Molecular recognition of a carrier domain by a nanobody

The starting design was a 125-residue nanobody, modelled with its three CDR loops against a largely helical face of the carrier domain of nonribosomal peptide synthetase 2 from Cochliobolus heterostrophus. All structures and binding effects described here are computed estimates that only experiment could confirm.

Target sequence: SKTESEVRNILAHISKTPTENISPLTSIYQLGLDSISAVQIASALRSQGYTIKATDVLKHTTCNDLAEHLDQIS

Starting nanobody: QVQLQESGGGTVQPGGSLKLSCSAAPESISGIEYMGWFRQAPGQEREFVAGIFTEDGGPYYADSVKGRFTISRDNAMNAVYLQMNSVKAEDTAVYYCAAVRPTYYYSPTDIEIYWGQGTQVTVSS

In silico complex, binder last:
């Protein structure tokens, strides 16, 4: 989906991982990211118009799960 | 420029307790979303210890410290505390306080991360 692609691109940028190496089920922790990264992810998503907290990112740690959450709150 | 001041480090016996403190100056800096503790032992990469978010977030702990360390925060003072109990030799490290504020100046992933200078914790008998 468009939302999933946006999330994947954000995760790729922050983790310095090519987007082709990030699956819908890859978690932020598998990418070597941490709680500070959750702030970065939330900030990037807010800049795209989503209303989201870093703690929501920590509850929805895979690309697919986060994208589904973002679609439900939009 | 935001500066973080850590205190409370020192030498403690295995099984003992120690409380670390960190405060931001200027204290009224808005937009801090996260404060936490990281540590680095010689020859190791800096690792996450504990963190707490300003808005109903946390606390979060590394698996290695769960049940032994407690993080707490005073949002009015932009201060964070780490209560270290049941310490082990493996906890010996320089402990760094971190505060994180998102920005939107150049990139949607931009954040400002403020680090303290570190406080040494040494666990020795």
């Amino acid at each position: 989906s468009k939302t999933e692609s946006e999330v994947r691109n954000i995760l790729a940028h922050i983790s310095k991982t090519p987007t082709e190496n990030i699956s819908p089920l890859t978690s932020i922790y598998q990418l070597g990211l941490d709680s500070i990264s959750a702030v970065q992810i939330a900030s990037a998503l807010r800049s795209q118009g989503y209303t989201i907290k870093a703690t929501d990112v920590l509850k929805h740690t895979t690309c697919n799960d986060l994208a589904e959450h973002l679609d439900q709150i939009s | 420029q935001v500066q973080l001041q850590e205190s409370g480090g020192g030498t403690v016996q295995p099984g003992g307790s120690l409380k670390l403190s960190c405060s931001a100056a200027p204290e009224s800096i808005s937009g801090i979303e996260y404060m936490g503790w990281f540590r680095q032992a010689p020859g190791q990469e800096r690792e996450f210890v504990a963190g707490i978010f300003t808005e109903d977030g946390g606390p979060y702990y590394a698996d290695s410290v769960k049940g032994r360390f407690t993080i707490s925060r005073d949002n009015a003072m932009n201060a964070v505390y780490l209560q270290m109990n049941s310490v082990k030799a493996e906890d010996t490290a320089v402990y760094y306080c971190a505060a994180v504020r998102p920005t939107y100046y150049y990139s949607p992933t931009d954040i400002e991360i403020y680090w303290g200078q570190g406080t040494q914790v040494t666990v020795s008998s």

Residues are numbered sequentially along each chain, not by an antibody scheme. The binder's Tyr34, Phe38, Val100, Pro102 and Ile113 gathered around the target's Ile36 and Val39, while its Glu33 formed a salt bridge with the target's Arg46. CDR2 covered the target's Ala54, Thr55 and Leu58, and CDR3 ran past Gln40, Ser43 and Ser47 to reach His13 and Ile14. Each mutant was made from the best design so far and compared with it.

The first mutant carried Y34W in CDR1, where the tyrosine had hydrogen-bonded to the target's Ser35 and packed against Ser35, Ile36 and Val39. Its predicted affinity increased, and the edit was kept. Trp34 preserved the hydrogen bond but left Val39; the binder's Tyr60 gained contact with Ser35, and its Ile113 drew away from Ile36. The broader ring may have seated the loop better, though the contacts offered no clear explanation.

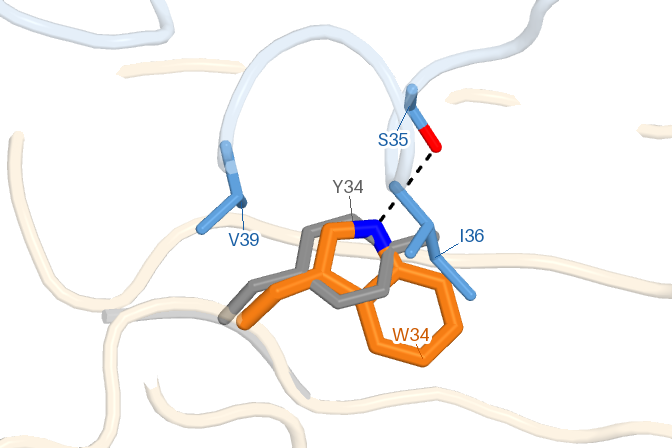
Y34W beside the target's Ser35, Ile36 and Val39, with the old side chain gray, the new one orange and target residues blue. In every panel, a dashed line is a polar contact in that particular model; some don't hold up in repeat predictions, and the text doesn't count them.

D56R+P108L+T109A altered CDR2 and CDR3. Asp56 had grazed the target's Thr55, and Pro108 had lain against Ala44 and Ser47, its backbone hydrogen-bonded to Ser43. Thr109 had touched His13 and Ile14, hydrogen-bonding to His13 and, through the backbone, to Gln40. Placed in the best design so far, these edits shifted predicted binding very unfavorably. No reliable pose emerged, and the charge reversal could not be separated from the loss of the proline ring or the threonine hydroxyl.

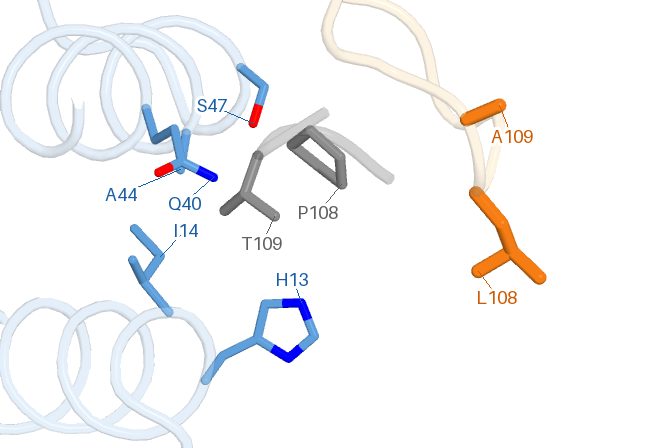
T109A and P108L, laid onto the earlier design's pose, with the target's His13, Ile14, Gln40, Ala44 and Ser47.

Y104F removed a CDR3 hydroxyl from a tyrosine that had hydrogen-bonded to both the side chain and the backbone of the target's Ser43. With this edit in place, the binder plausibly bound about the same, according to the prediction, and the edit was not adopted. Phe104 only brushed Ser43 and Ser47. The lost bonds apparently added little, perhaps because water could satisfy the same groups.

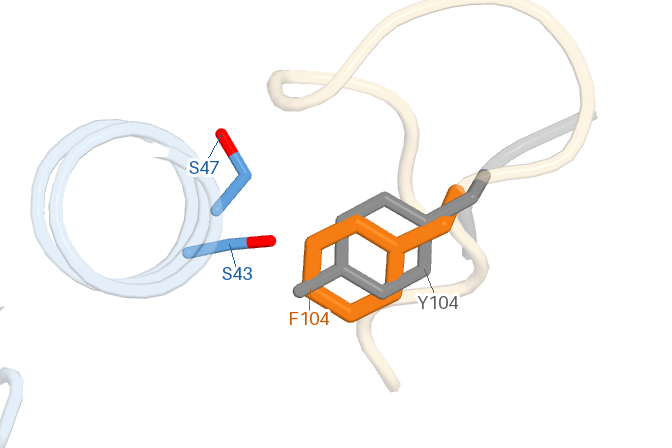
Y104F near the target's Ser43 and Ser47.

W34L+Y60R+Y104P replaced an aromatic residue in each loop. Trp34 had engaged the target's Ser35 and Ile36, Tyr60 had touched Ser35 and Leu58, and Tyr104 had bonded to Ser43. Carrying these edits, the binder formed a stronger predicted interaction and became the best design so far. Leu34 gave up the Ser35 hydrogen bond but packed against Ser35, Ile36 and Val39, Arg60 stayed on Leu58, and Pro104 skimmed Ser43 and Ser47. The binder's Asp56 gained packing and a hydrogen bond with Thr55, while its Phe53 left Val39 and its Val100 left Ile36. Leucine plausibly suited the aliphatic patch, but no single edit could be credited.

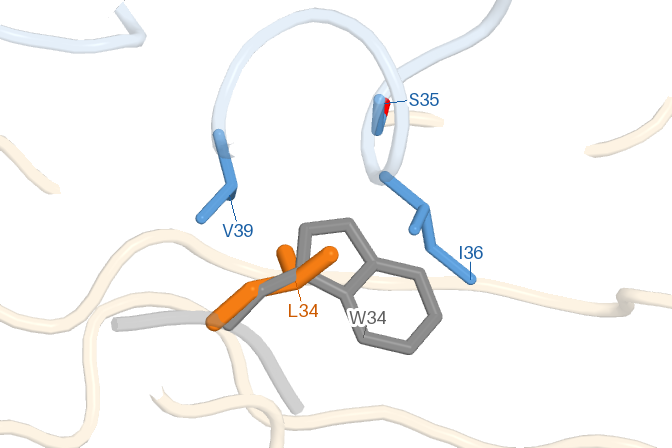
W34L against the target's Ser35, Ile36 and Val39.

Next came D56S+P102E+P108T. Asp56 now paired with the target's Lys53 as well as bonding to Thr55, Pro102 rested on Val39 and Ser43, and Pro108 packed against Ala44, with backbone hydrogen bonds to Ser43 and Ala44. This binder was predicted to grip the target far worse and could not be placed with confidence. Losing a salt bridge, bringing a charge beside a valine and freeing the CDR3 backbone could each have contributed.

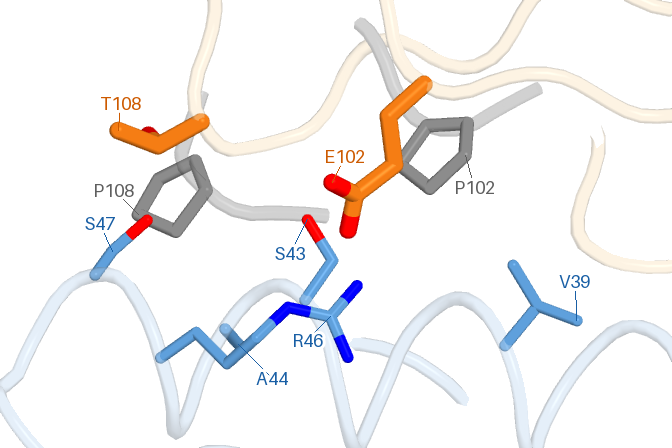
P108T and P102E, laid onto the earlier design's pose, with the target's Val39, Ser43, Ala44, Arg46 and Ser47.

E33D+I111V shortened two side chains by one carbon each. Glu33 had lain across the target's Val39 and paired with Arg46, and Ile111 had packed against Gln40. The mutant's computed affinity decreased sharply, and its pose was uncertain. Aspartate retained the charge but may have lacked the reach to serve both partners, although the smaller valine could also have been responsible.

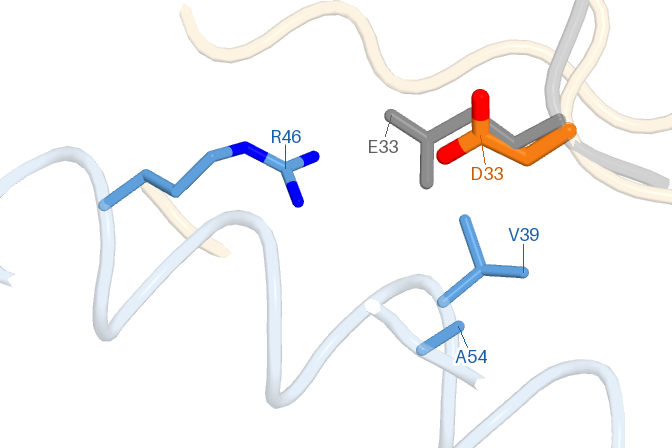
E33D, from E33D+I111V, with the target's Val39, Arg46 and Ala54.

E33D+R60L+I113L combined the same shortening of the Arg46 partner with edits to Arg60, which touched the target's Leu58, and Ile113, which grazed Ile36. In the best design so far, this set moved predicted binding far in the unfavorable direction, again without a dependable pose. The shared E33D edit cast suspicion on aspartate, but it was never tested alone.

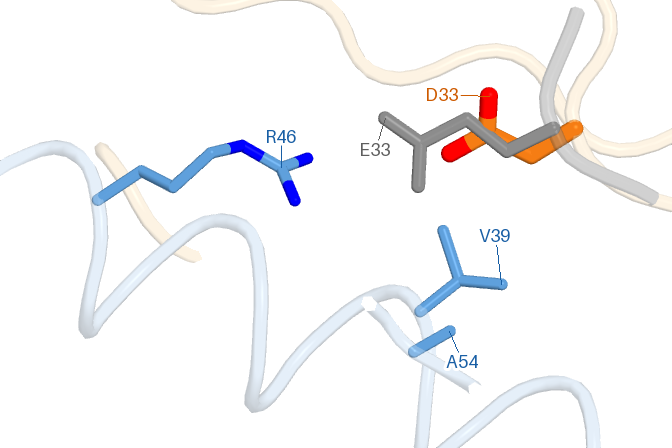
E33D, from E33D+R60L+I113L, with the target's Val39, Arg46 and Ala54.

L34Y+P104V restored the original tyrosine in place of the leucine on the target's Ser35, Ile36 and Val39, and replaced a proline that skimmed Ser43 and Ser47. With both edits, the model suggested much poorer binding. Tyr34 reached only Ser35 and Ile36, and Val104 scarcely met Ser43. The binder's Asp56 lost its hydrogen bond to Thr55, although its Glu55 gained a salt bridge with Lys53 and its Val100 regained Ile36. Poorer coverage of Val39 or a looser CDR3 might have been the cause.

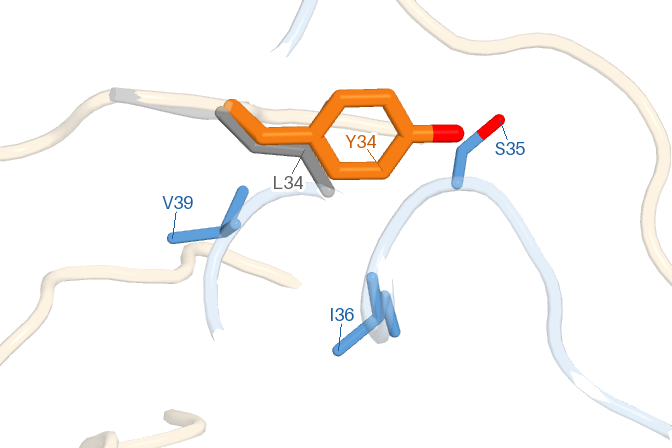
L34Y against the target's Ser35, Ile36 and Val39.

R60F exchanged the CDR2 arginine lying on the target's Leu58 for an aromatic ring. The resulting interaction was computed to be weaker than that of the best design so far. Phe60 still touched Leu58, and the binder's Val100 gained Ile36, but its Asp56 lost both the Lys53 salt bridge and its hold on Thr55. Arginine may therefore have helped indirectly, by positioning the loop that carried Asp56.

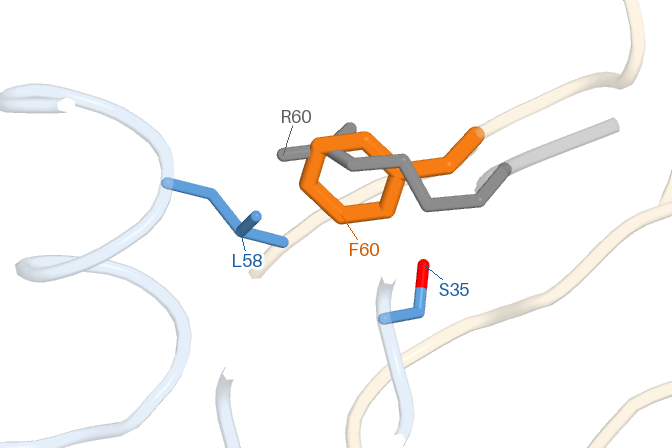
R60F with the target's Ser35 and Leu58.

P108I changed only the proline that packed against the target's Ala44 and bonded through its backbone to Ser43 and Ala44. The modelled grip was far worse, and no trustworthy pose was found. Isoleucine is also nonpolar, so proline's value probably lay in its compact shape or its restraint of the backbone.

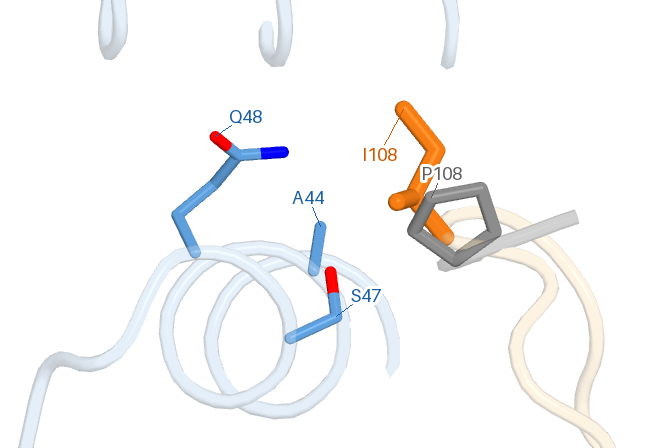
P108I with the target's Ala44, Ser47 and Gln48.

P108E put an acid in place of the same proline beside the target's Ser43 and Ala44. Predicted affinity fell steeply. Glu108 made neither backbone bond and merely brushed His13. The binder's Pro102 left Ser43 and its Asp56 left Thr55, losses that a new salt bridge from its Glu55 to Lys53 and renewed packing of its Ile113 on Ile36 evidently did not offset. One edit seemed to have disturbed both ends of the interface.

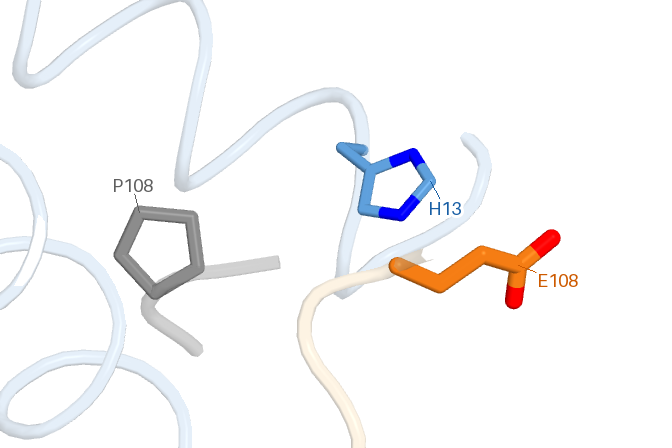
P108E, with the old binder laid onto the new pose, near the target's His13.

F53Y+T109H altered Phe53, which packed against the target's Ser35, Ala54, Thr55 and Leu58, and Thr109, which engaged His13, Ile14 and Gln40. Introduced into the best design so far, the pair shifted computed binding strongly for the worse. Tyr53 added a hydrogen bond to the Ser35 backbone, and His109 kept one to His13 but lost Ile14 and Gln40. The binder's Asp56 also left Thr55, and its Pro108 lost the backbone bond to Ala44. Either larger side chain may have displaced the loops.

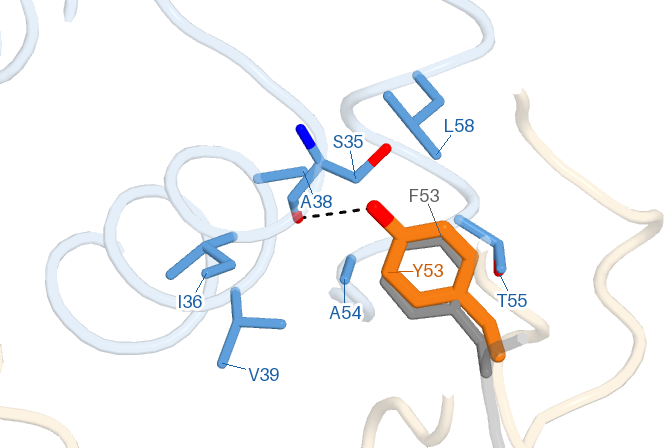
F53Y with the target's Ser35, Ile36, Ala38, Val39, Ala54, Thr55 and Leu58.

P102G removed the CDR3 ring that rested on the target's Val39 and Ser43. By prediction, the binder then bound far worse, and its placement was unresolved. Glycine offers no side chain for packing and frees the backbone, and either effect could account for the loss.

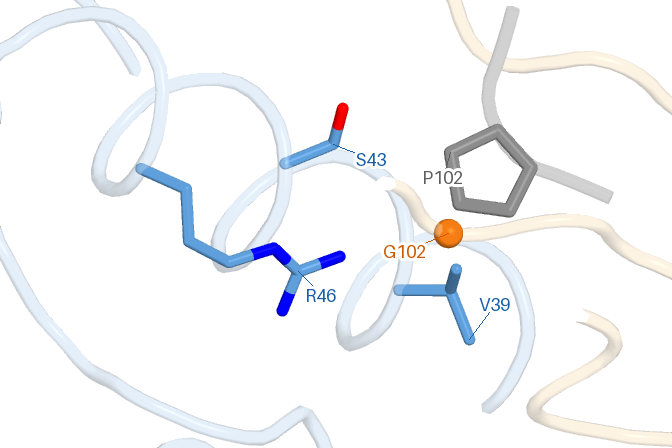
P102G with the target's Val39, Ser43 and Arg46.

P108K tested a long, basic side chain in place of the proline against the target's Ser43 and Ala44. Carrying it, the binder formed a much weaker predicted interaction, with no credible pose. Since nonpolar, acidic and basic replacements had fared similarly, the missing proline seemed more important than charge.

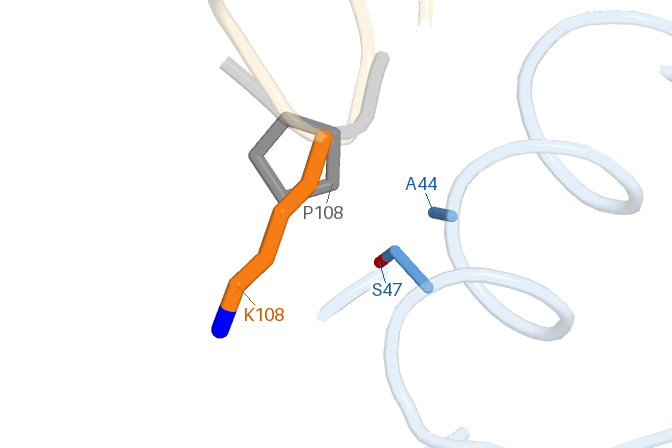
P108K with the target's Ala44 and Ser47.

P59T replaced a CDR2 proline that had no steady contact with the target. This binder was predicted to grip better and became the best design so far. Thr59 made no steady contact either, so the contacts did not explain the gain; a change in the loop's preferred shape was one possibility.

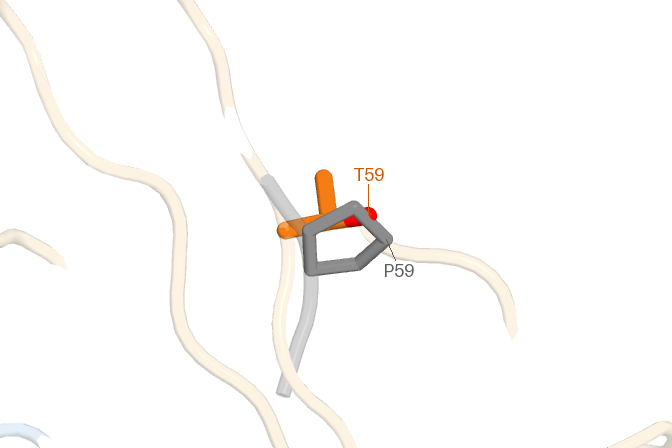
P59T, with no target residue close enough to be drawn.

E55S+G58M also lay in CDR2, where the binder's Glu55 had packed against the target's Lys53 and its Gly58 had hardly reached the target's Thr55. Predicted affinity increased, and both edits were carried forward. Ser55 hydrogen-bonded to Thr55, and Met58 spread over Thr55, Leu58 and Lys59. The binder's Asp56 switched its salt bridge from Lys53 to Lys59, while its Pro102 left Ser43. Methionine plausibly covered surface that glycine had left open, though its share could not be separated from that of the serine.

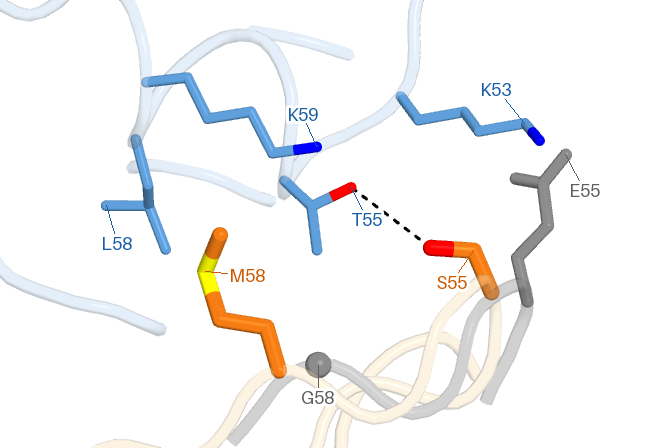
G58M and E55S with the target's Lys53, Thr55, Leu58 and Lys59.

P108H substituted an imidazole for the proline that bonded to the target's Ser43 and Ala44. In the best design so far, it shifted predicted binding very unfavorably. His108 kept the backbone bond to Ser43 but traded both packing and bonding with Ala44 for contact with Ser47, and the binder's Ile113 gained Ile36. A close fit at Ala44 again appeared to depend on proline.

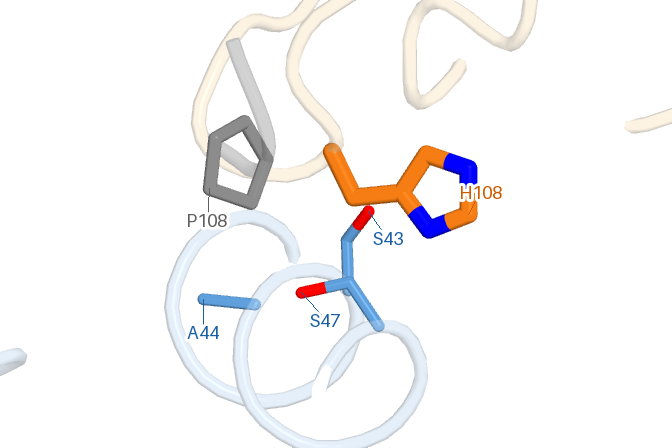
P108H with the target's Ser43, Ala44 and Ser47.

The best design overall carried Y34L+E55S+G58M+P59T+Y60R+Y104P relative to the start. It was predicted to bind far better than the starting nanobody, with a confidently modelled interface.

Final nanobody: QVQLQESGGGTVQPGGSLKLSCSAAPESISGIELMGWFRQAPGQEREFVAGIFTSDGMTRYADSVKGRFTISRDNAMNAVYLQMNSVKAEDTAVYYCAAVRPTPYYSPTDIEIYWGQGTQVTVSS

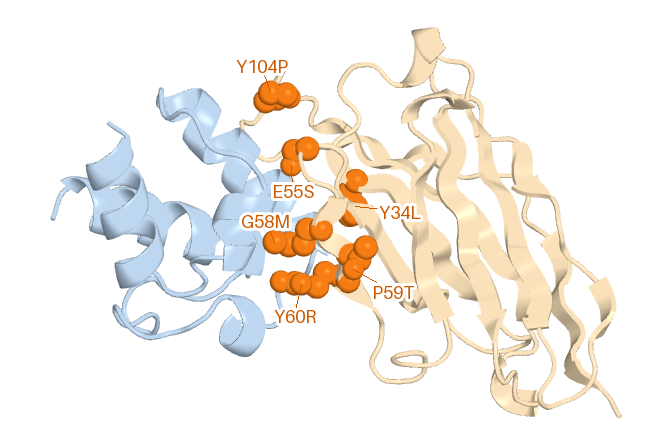
The whole final complex, with the target pale blue, the binder pale orange and side chains that differ from the start as orange spheres.

The predictions favored nonpolar cover for the target's Ile36 and Val39, supplied by the binder's Leu34, Phe38, Val100 and Pro102, with the full-length Glu33 reaching Arg46 alongside. In CDR3 they strongly favored proline at 102 and at 108, where the backbone bonded to the target's Ser43 and Ala44, whereas the hydroxyl at 104 was dispensable. The binder's Thr109, against His13, Ile14 and Gln40, and its Ile111, against Gln40, seemed best retained, although each was changed only in combination.

Around the target's Thr55, Leu58 and Lys59, the favored CDR2 offered hydrophobic packing from Phe53 and Met58, short hydrogen-bonding side chains in Ser55 and Asp56, and a negative charge on Asp56 to meet the lysine. It also had threonine rather than proline at 59 and arginine rather than phenylalanine at 60. The predictions argued against replacing Pro102 or Pro108 and, less conclusively, against shortening Glu33, returning tyrosine to position 34, or gaining a new contact at the cost of the hold that Asp56 had on the target's Thr55.